# Editing a nanobody against a Daejeonella response regulator receiver domain-containing protein

Target sequence: MTGTNNKRILIVDDNEDISQVVGMVLSDKGYDVHSHSTGADIISTVLNVNPDLILMDIMLGEYDGRELCTMLKDNEETSEIPILLVSGAHDLHPKQNRADGFISKPFDIDYLLLRVARTIN

Starting nanobody, numbered sequentially along the chain: QVQLQESGGGLVQPGGSLRLSCAASGSISSKKVLGWYRQDPGKGRELVALIGGSFIPMYAGSVKGRFTISRDNAKNTVYLEMSSLKPEDTAVYYCNAYVRVSSRGTEQFWGQGTQVTVSS

Computed backbone of the complex, before any changes:
Amino acid sequence: MTGTNNKRILIVDDNEDISQVVGMVLSDKGYDVHSHSTGADIISTVLNVNPDLILMDIMLGEYDGRELCTMLKDNEETSEIPILLVSGAHDLHPKQNRADGFISKPFDIDYLLLRVARTIN
Amino acid sequence: QVQLQESGGGLVQPGGSLRLSCAASGSISSKKVLGWYRQDPGKGRELVALIGGSFIPMYAGSVKGRFTISRDNAKNTVYLEMSSLKPEDTAVYYCNAYVRVSSRGTEQFWGQGTQVTVSS
């Protein structure tokens, strides 16, 4: 596990099982993985974790990950952090958002790793 | 403490099927992530499939559609159903259990491996 050491990824997904499985895949590749199970307190969470990439699920219960992405991009302290939005089975067209990319579920291990590597730089 | 023992490997012709089993000697919590890795001689170990406590699976692209991972917590067993086997699937297959512990980070448990050989 080399070449990805010390890169930090924040997973924002309210499904604990998805967070753990995705987290294991990324950890296996050498990423430092953190998780947050809600859209609440997203700015403070991101500032505290200081991730190199955010994987943000669009469906976060009461929250919409696309709106949270806009909030993070509008905040001077967090605007430079790349964000990949994760969508479910429906085909979501990003309306007005500044995400760095999108990943549709379901995805396999290789596709997840490829998209993360391309985005996290 | 968890001890893992794989079984079900063997020699099979291309296009054939095998079912791997992994029995645990300790209780498998529904919060553990269970998985299968494989190692081909001369190559690194590859993550093949994972399954979480809610039975959500993930697969390597090379096996998606051909392999199915499942778990039976009552029997302390995880399975890998392999179909449409190819010579490229030849490897030692290892069962893995992943446990996240906050005060000690993460722990992994490995089986001894079972050989799968796909050859005409």

All structures and outcomes here come from computation, not from laboratory measurement.

## Val33→Thr + Leu50→Asn

What happens when the binder takes two polar side chains, Val33→Thr + Leu50→Asn?

Result: The candidate greatly underperforms the starting design in silico. Binder Val33 originally rests on target Gln20 and Val21, and Leu50 on Val21 and Met24. With both edits, no reliable binding mode emerges, perhaps because polar groups are costly to bury against this greasy patch. The starting design remains the incumbent, the best so far.

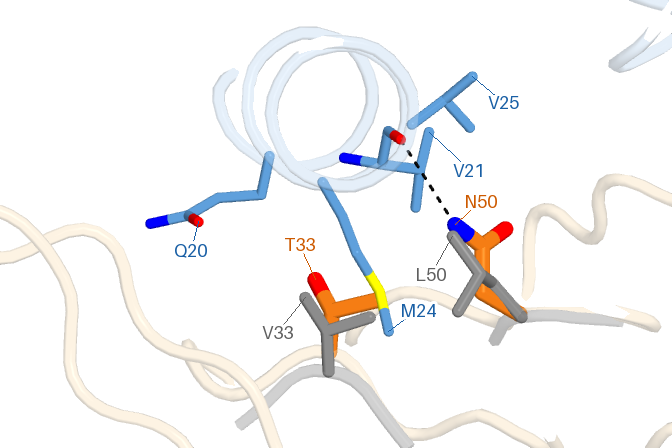
Val33→Thr + Leu50→Asn, with old side chains gray, new ones orange, and target Gln20, Val21, Met24 and Val25 blue. Dashes in these pictures mark polar contacts in a single prediction; the text follows the consensus of the predictions, so the two can differ.

## Ser54→Tyr

How does an aromatic ring in CDR2, Ser54→Tyr, fare?

Result: The predicted effect is positive, and this becomes the incumbent. Both residues lie against target Asp17 and hydrogen-bond to it through the backbone. Binder Phe55 gains a backbone bond to Asp17 and Ser30 one to Gln20, while Met58 leaves target Val25. The ring may help settle the loop around Asp17.

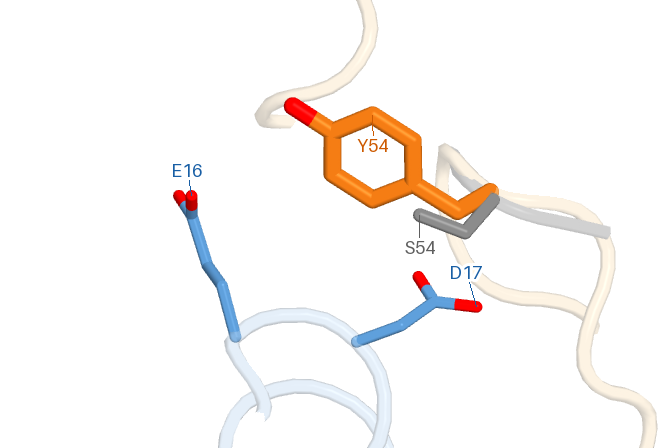
Ser54→Tyr beside target Glu16 and Asp17.

## Val33→Ile + Gly52→His

What does added bulk from Val33→Ile + Gly52→His do?

Result: The candidate is predicted to bind far worse. In the incumbent, binder Val33 contacts target Gln20 and Met24, while Gly52 grazes Asp17 and Val21. The edited binder cannot be placed with confidence. Crowding is plausible, but neither edit can be blamed alone.

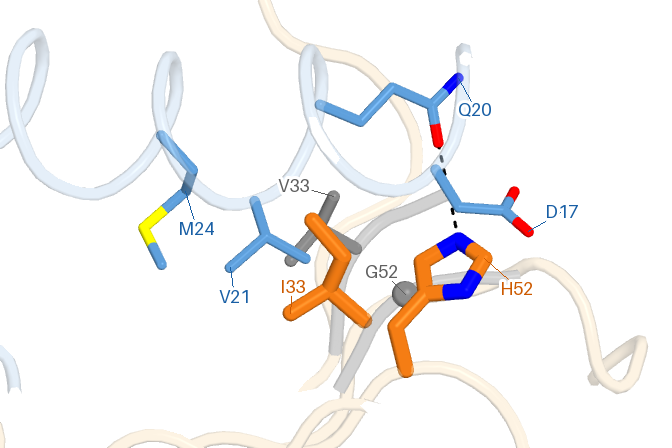
Val33→Ile + Gly52→His with target Asp17, Gln20, Val21 and Met24.

## Tyr59→Val

Does removing a CDR2 ring through Tyr59→Val matter?

Result: Predicted binding is about the same, so the incumbent stays. The hydrogen bond to target Ile109 survives, presumably because it joins two backbones and needs no ring. Binder Ser30 loses its bond to target Gln20 at no evident cost.

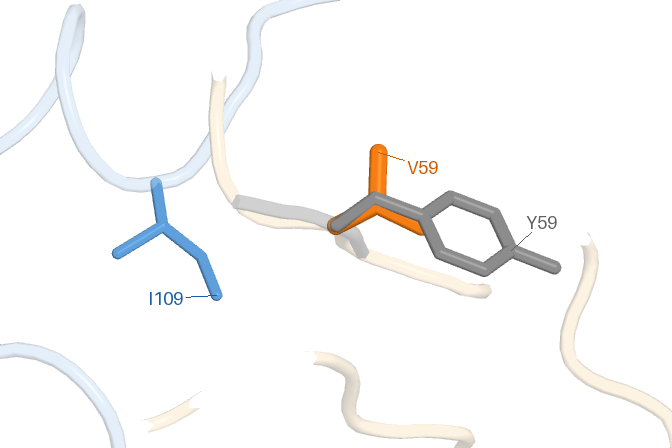
Tyr59→Val next to target Ile109.

## Tyr54→Trp + Tyr98→Trp

How do larger rings in CDR2 and CDR3, Tyr54→Trp + Tyr98→Trp, compare?

Result: The pair underperforms in silico. Trp54 keeps tyrosine's contacts with target Asp17. Trp98 still leans on target Met24 but lacks tyrosine's hydrogen bond to Ser27. Extra bulk at either site could be responsible, though the contacts do not settle it.

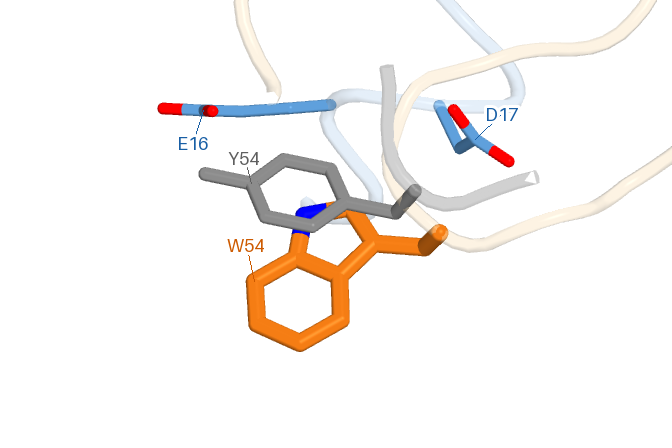
Tyr54→Trp near target Glu16 and Asp17.

## Gly52→Arg

What follows when Gly52→Arg puts a positive charge near the target's acidic residues?

Result: The predicted effect is negative. Where glycine hardly reaches the target, arginine forms salt bridges with Glu16 and Asp17 and contacts Gln20. However, binder Gly53 and Tyr54 lose their backbone bonds to Asp17, and Ser30 its bond to Gln20. The charge pairing apparently fails to compensate for a displaced loop.

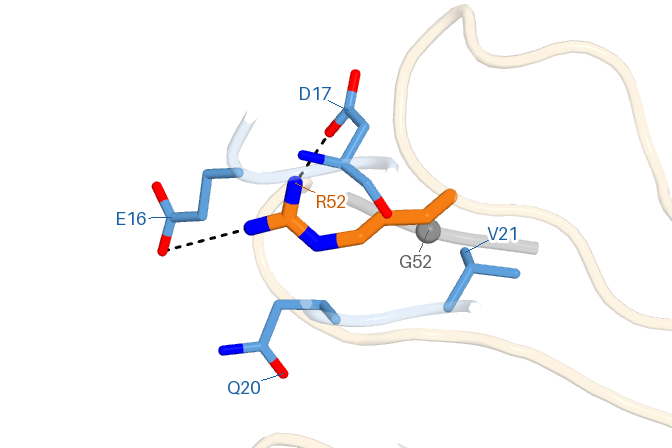
Gly52→Arg among target Glu16, Asp17, Gln20 and Val21.

## Gly52→Glu + Ile56→Val

How does CDR2 respond to Gly52→Glu + Ile56→Val?

Result: Predicted binding is far worse. In the incumbent, Gly52 skims target Asp17 and Val21, and Ile56 sits against Asp17 with a backbone bond to it. The candidate yields no trustworthy pose. Glutamate might crowd the loop and repel Asp17, although the valine could also contribute.

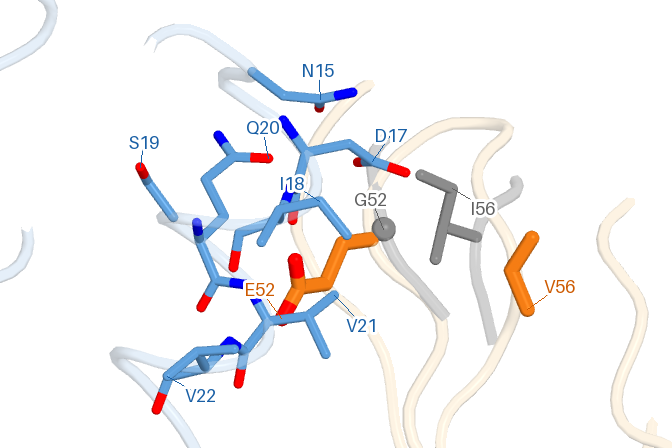
Gly52→Glu + Ile56→Val laid onto the earlier design's pose, near target Asp17, Ile18, Gln20 and Val21.

## Arg104→Gly

What comes of stripping a CDR3 side chain with Arg104→Gly?

Result: The predicted effect is neutral, and the edit is not kept. Neither residue touches the target consistently, which probably explains the indifference. Binder Leu50 loses contact with target Met24 without a clear penalty.

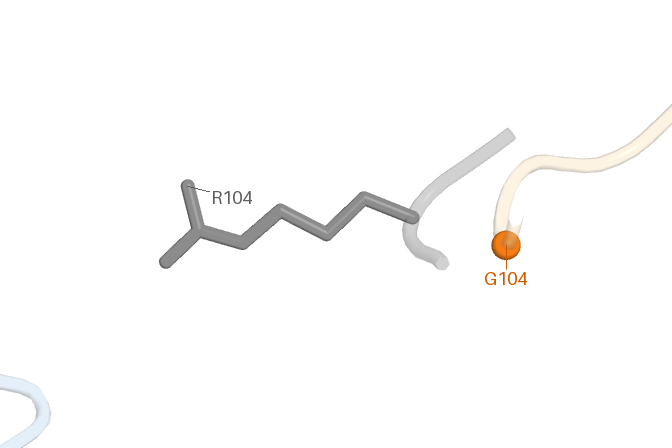
Arg104→Gly, with the old binder laid onto the new pose and no target residue close enough to draw.

## Gly52→Ser

What about a small polar side chain, Gly52→Ser?

Result: It is predicted to bind worse. Serine only brushes target Asp17, Gln20 and Val21, yet binder Gly53 and Phe55 lose backbone bonds to Asp17, and Ser30 its bond to Gln20. Since arginine causes similar losses, the loop may depend on glycine's small size or unusual backbone freedom.

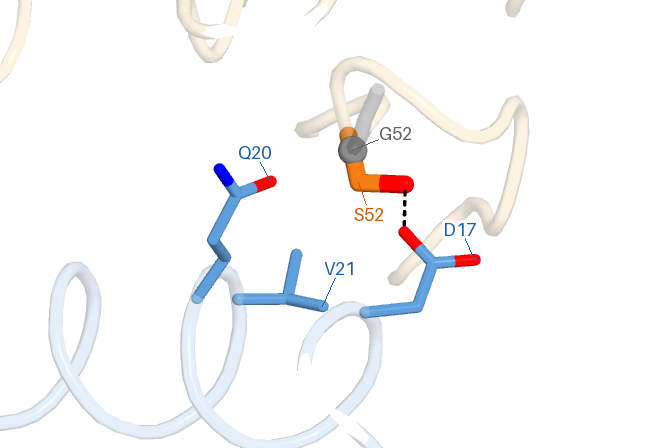
Gly52→Ser facing target Asp17, Gln20 and Val21.

## Gly53→Lys

How does editing the neighbouring glycine, Gly53→Lys, turn out?

Result: The candidate outperforms the incumbent in silico and replaces it. Position 53 keeps its backbone bond to target Asp17, and binder Ser30 loses its bond to Gln20, so the contacts do not explain the gain. Longer-range attraction to target Glu16 and Asp17 is one possibility.

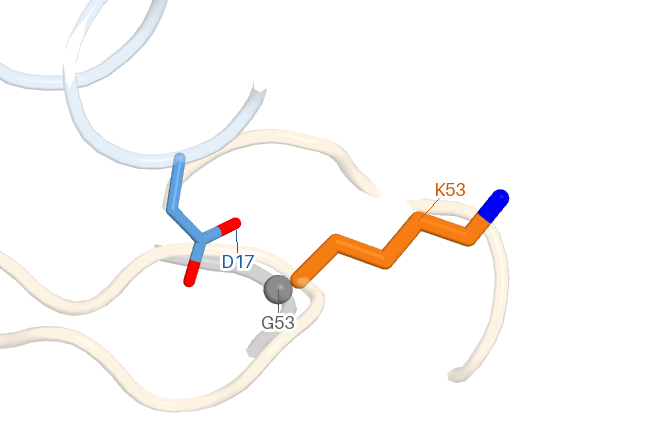
Gly53→Lys beside target Asp17.

## Val33→Thr

What does the binder's Val33→Thr do by itself?

Result: It underperforms in silico. Valine nestles against target Gln20 and Val21, whereas threonine scarcely meets them, and binder Leu47 also leaves target Val25. Threonine has nearly valine's shape, with a hydroxyl replacing a methyl, so this CDR1 site seems to prefer a nonpolar group.

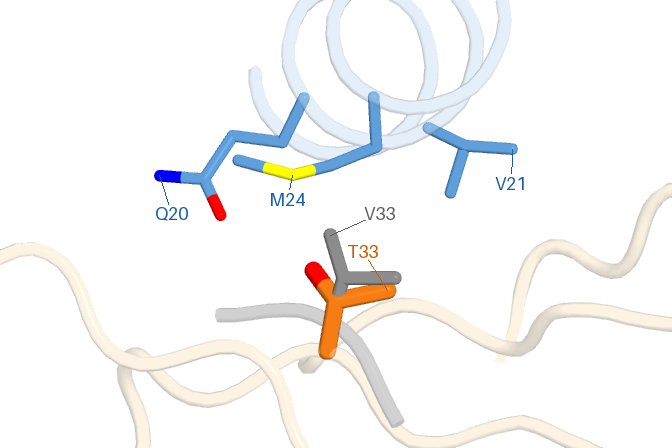
Binder Val33→Thr with target Gln20, Val21 and Met24.

## Ser103→Thr

Does an extra methyl in CDR3, Ser103→Thr, make a difference?

Result: Predicted binding is essentially unchanged, and serine stays. Neither residue makes lasting contact with the target in these models, so the methyl probably has nothing to engage.

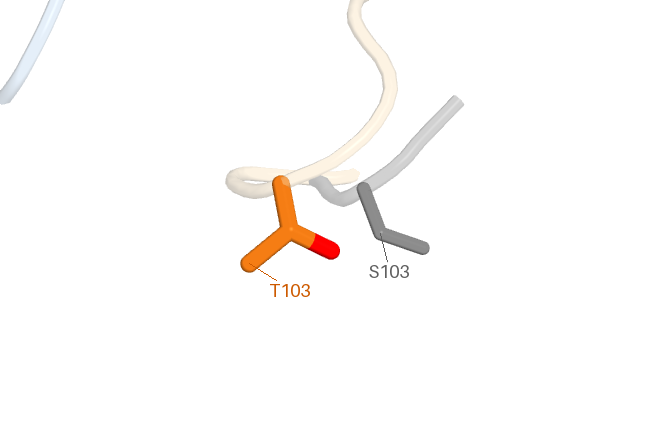
Ser103→Thr, with no target residue near enough to show.

## Lys32→Ser + Arg100→Leu

What is the effect of removing two positive charges, Lys32→Ser + Arg100→Leu?

Result: The candidate is predicted to bind worse. In CDR1, serine gives up lysine's contact with target Gln20. In CDR3, arginine's hydrogen bond to the backbone of target Val33 disappears, and leucine merely grazes Gln20 and Gly23. Either loss could outweigh binder Met58's added contact with target Leu112.

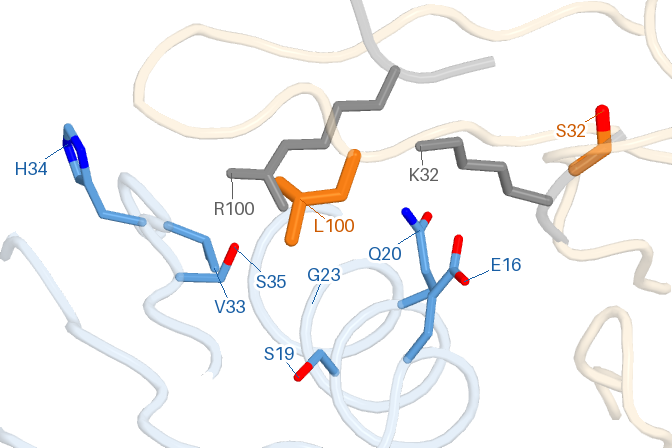
Lys32→Ser + Arg100→Leu near target Glu16, Gln20, Gly23 and Val33.

## Ile56→Tyr + Tyr98→Ala

What if CDR2 gains a ring and CDR3 gives one up, with Ile56→Tyr + Tyr98→Ala?

Result: The predicted effect is positive, and both edits are carried forward. Tyr56 preserves isoleucine's contacts with target Asp17 and Ile18 and also reaches Val21, while Ala98 retains little of tyrosine's contact with Met24. Binder Met58 adds contacts with target Val25 and Asp108, and Val101 a backbone bond to Gln20. Meanwhile, binder Tyr37 parts from target Asp28, and Tyr54 from Glu16. Better coverage of the hydrophobic patch may explain the gain, but neither edit is tested alone.

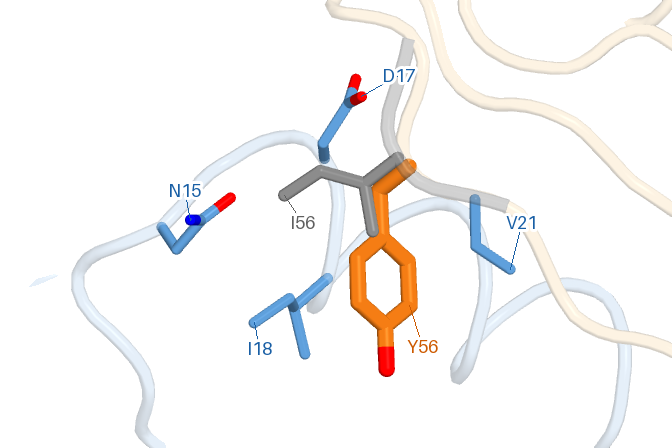
Ile56→Tyr with target Asn15, Asp17, Ile18 and Val21.

## Ile51→Tyr + Ser103→Val

How do Ile51→Tyr + Ser103→Val, in CDR2 and CDR3, perform?

Result: They underperform by a wide margin in silico. Ile51 lightly touches target Val21, and in this incumbent Ser103 bonds backbone to backbone with target Val33 and rests on His34. Neither replacement holds a steady contact. Binder Lys32 also loses target Glu16 and Gln20, and Tyr56 its bond to Asp17. New contacts with target Ile18, Pro106 and Asp108 suggest that the binder has shifted.

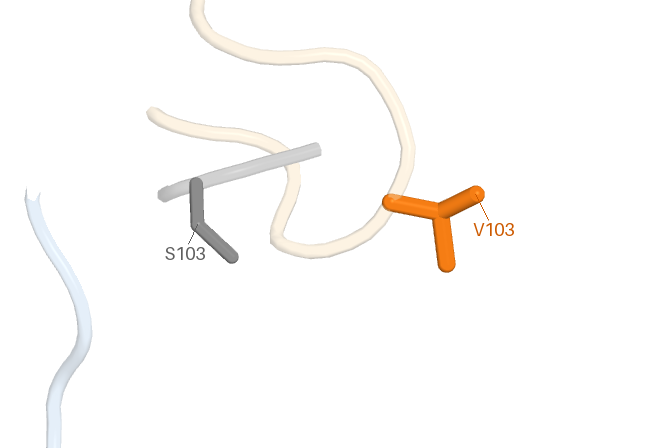
Ser103→Val, with the old binder laid onto the new pose and no target residue within drawing range.

## Lys53→Tyr

What does trading charge for a ring, Lys53→Tyr, bring?

Result: The candidate is about level in silico, so lysine remains. The backbone bond to target Asp17 persists, suggesting that positive charge is not essential here. Binder Tyr37 regains target Asp28 and Arg100 regains target Val33, perhaps offsetting the lost Lys32 contacts and Val101's lost bond to target Gln20.

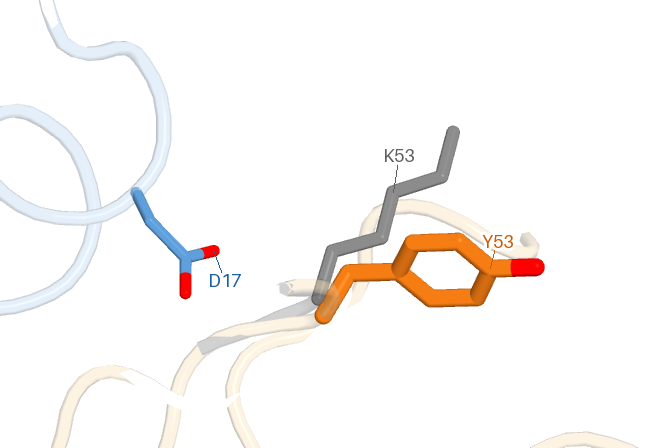
Lys53→Tyr next to target Asp17.

## Gly53→Lys + Ser54→Tyr + Ile56→Tyr + Tyr98→Ala

The best design overall carries these four edits. It has a confidently modelled interface and is predicted to bind far better than the start.

Final sequence: QVQLQESGGGLVQPGGSLRLSCAASGSISSKKVLGWYRQDPGKGRELVALIGKYFYPMYAGSVKGRFTISRDNAKNTVYLEMSSLKPEDTAVYYCNAAVRVSSRGTEQFWGQGTQVTVSS

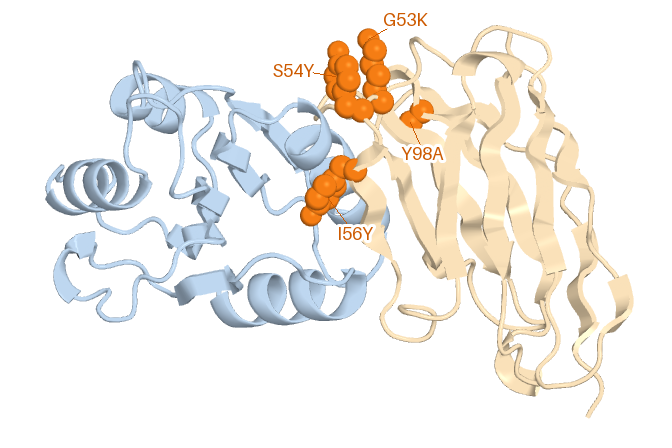
The final complex, with the target pale blue, the binder pale orange and side chains that differ from the start as orange spheres.

## What does this target want from a binder?

The predictions favor a CDR2 loop whose backbone, from position 53 to 56, hydrogen-bonds to target Asp17. They prefer glycine at 52, lysine or tyrosine at 53, and tyrosine at 54. Tyr56 is favored together with Ala98.

They also favor nonpolar cover for target Val21, Met24, Val25 and Ile109, supplied by binder Val33, Leu47, Leu50 and Met58. Around that core, binder Lys32 pairs with target Glu16, while the backbones of Tyr59, Gly61, Val101 and Ser103 add hydrogen bonds. Position 59 tolerates valine, and 104 glycine.

The predictions argue against replacing Gly52, even to gain salt bridges, and against making binder position 33 polar. Tryptophans at 54 and 98, removal of the charges at 32 and 100, and Ile51→Tyr + Ser103→Val are also disfavored, though each is tested only as a pair.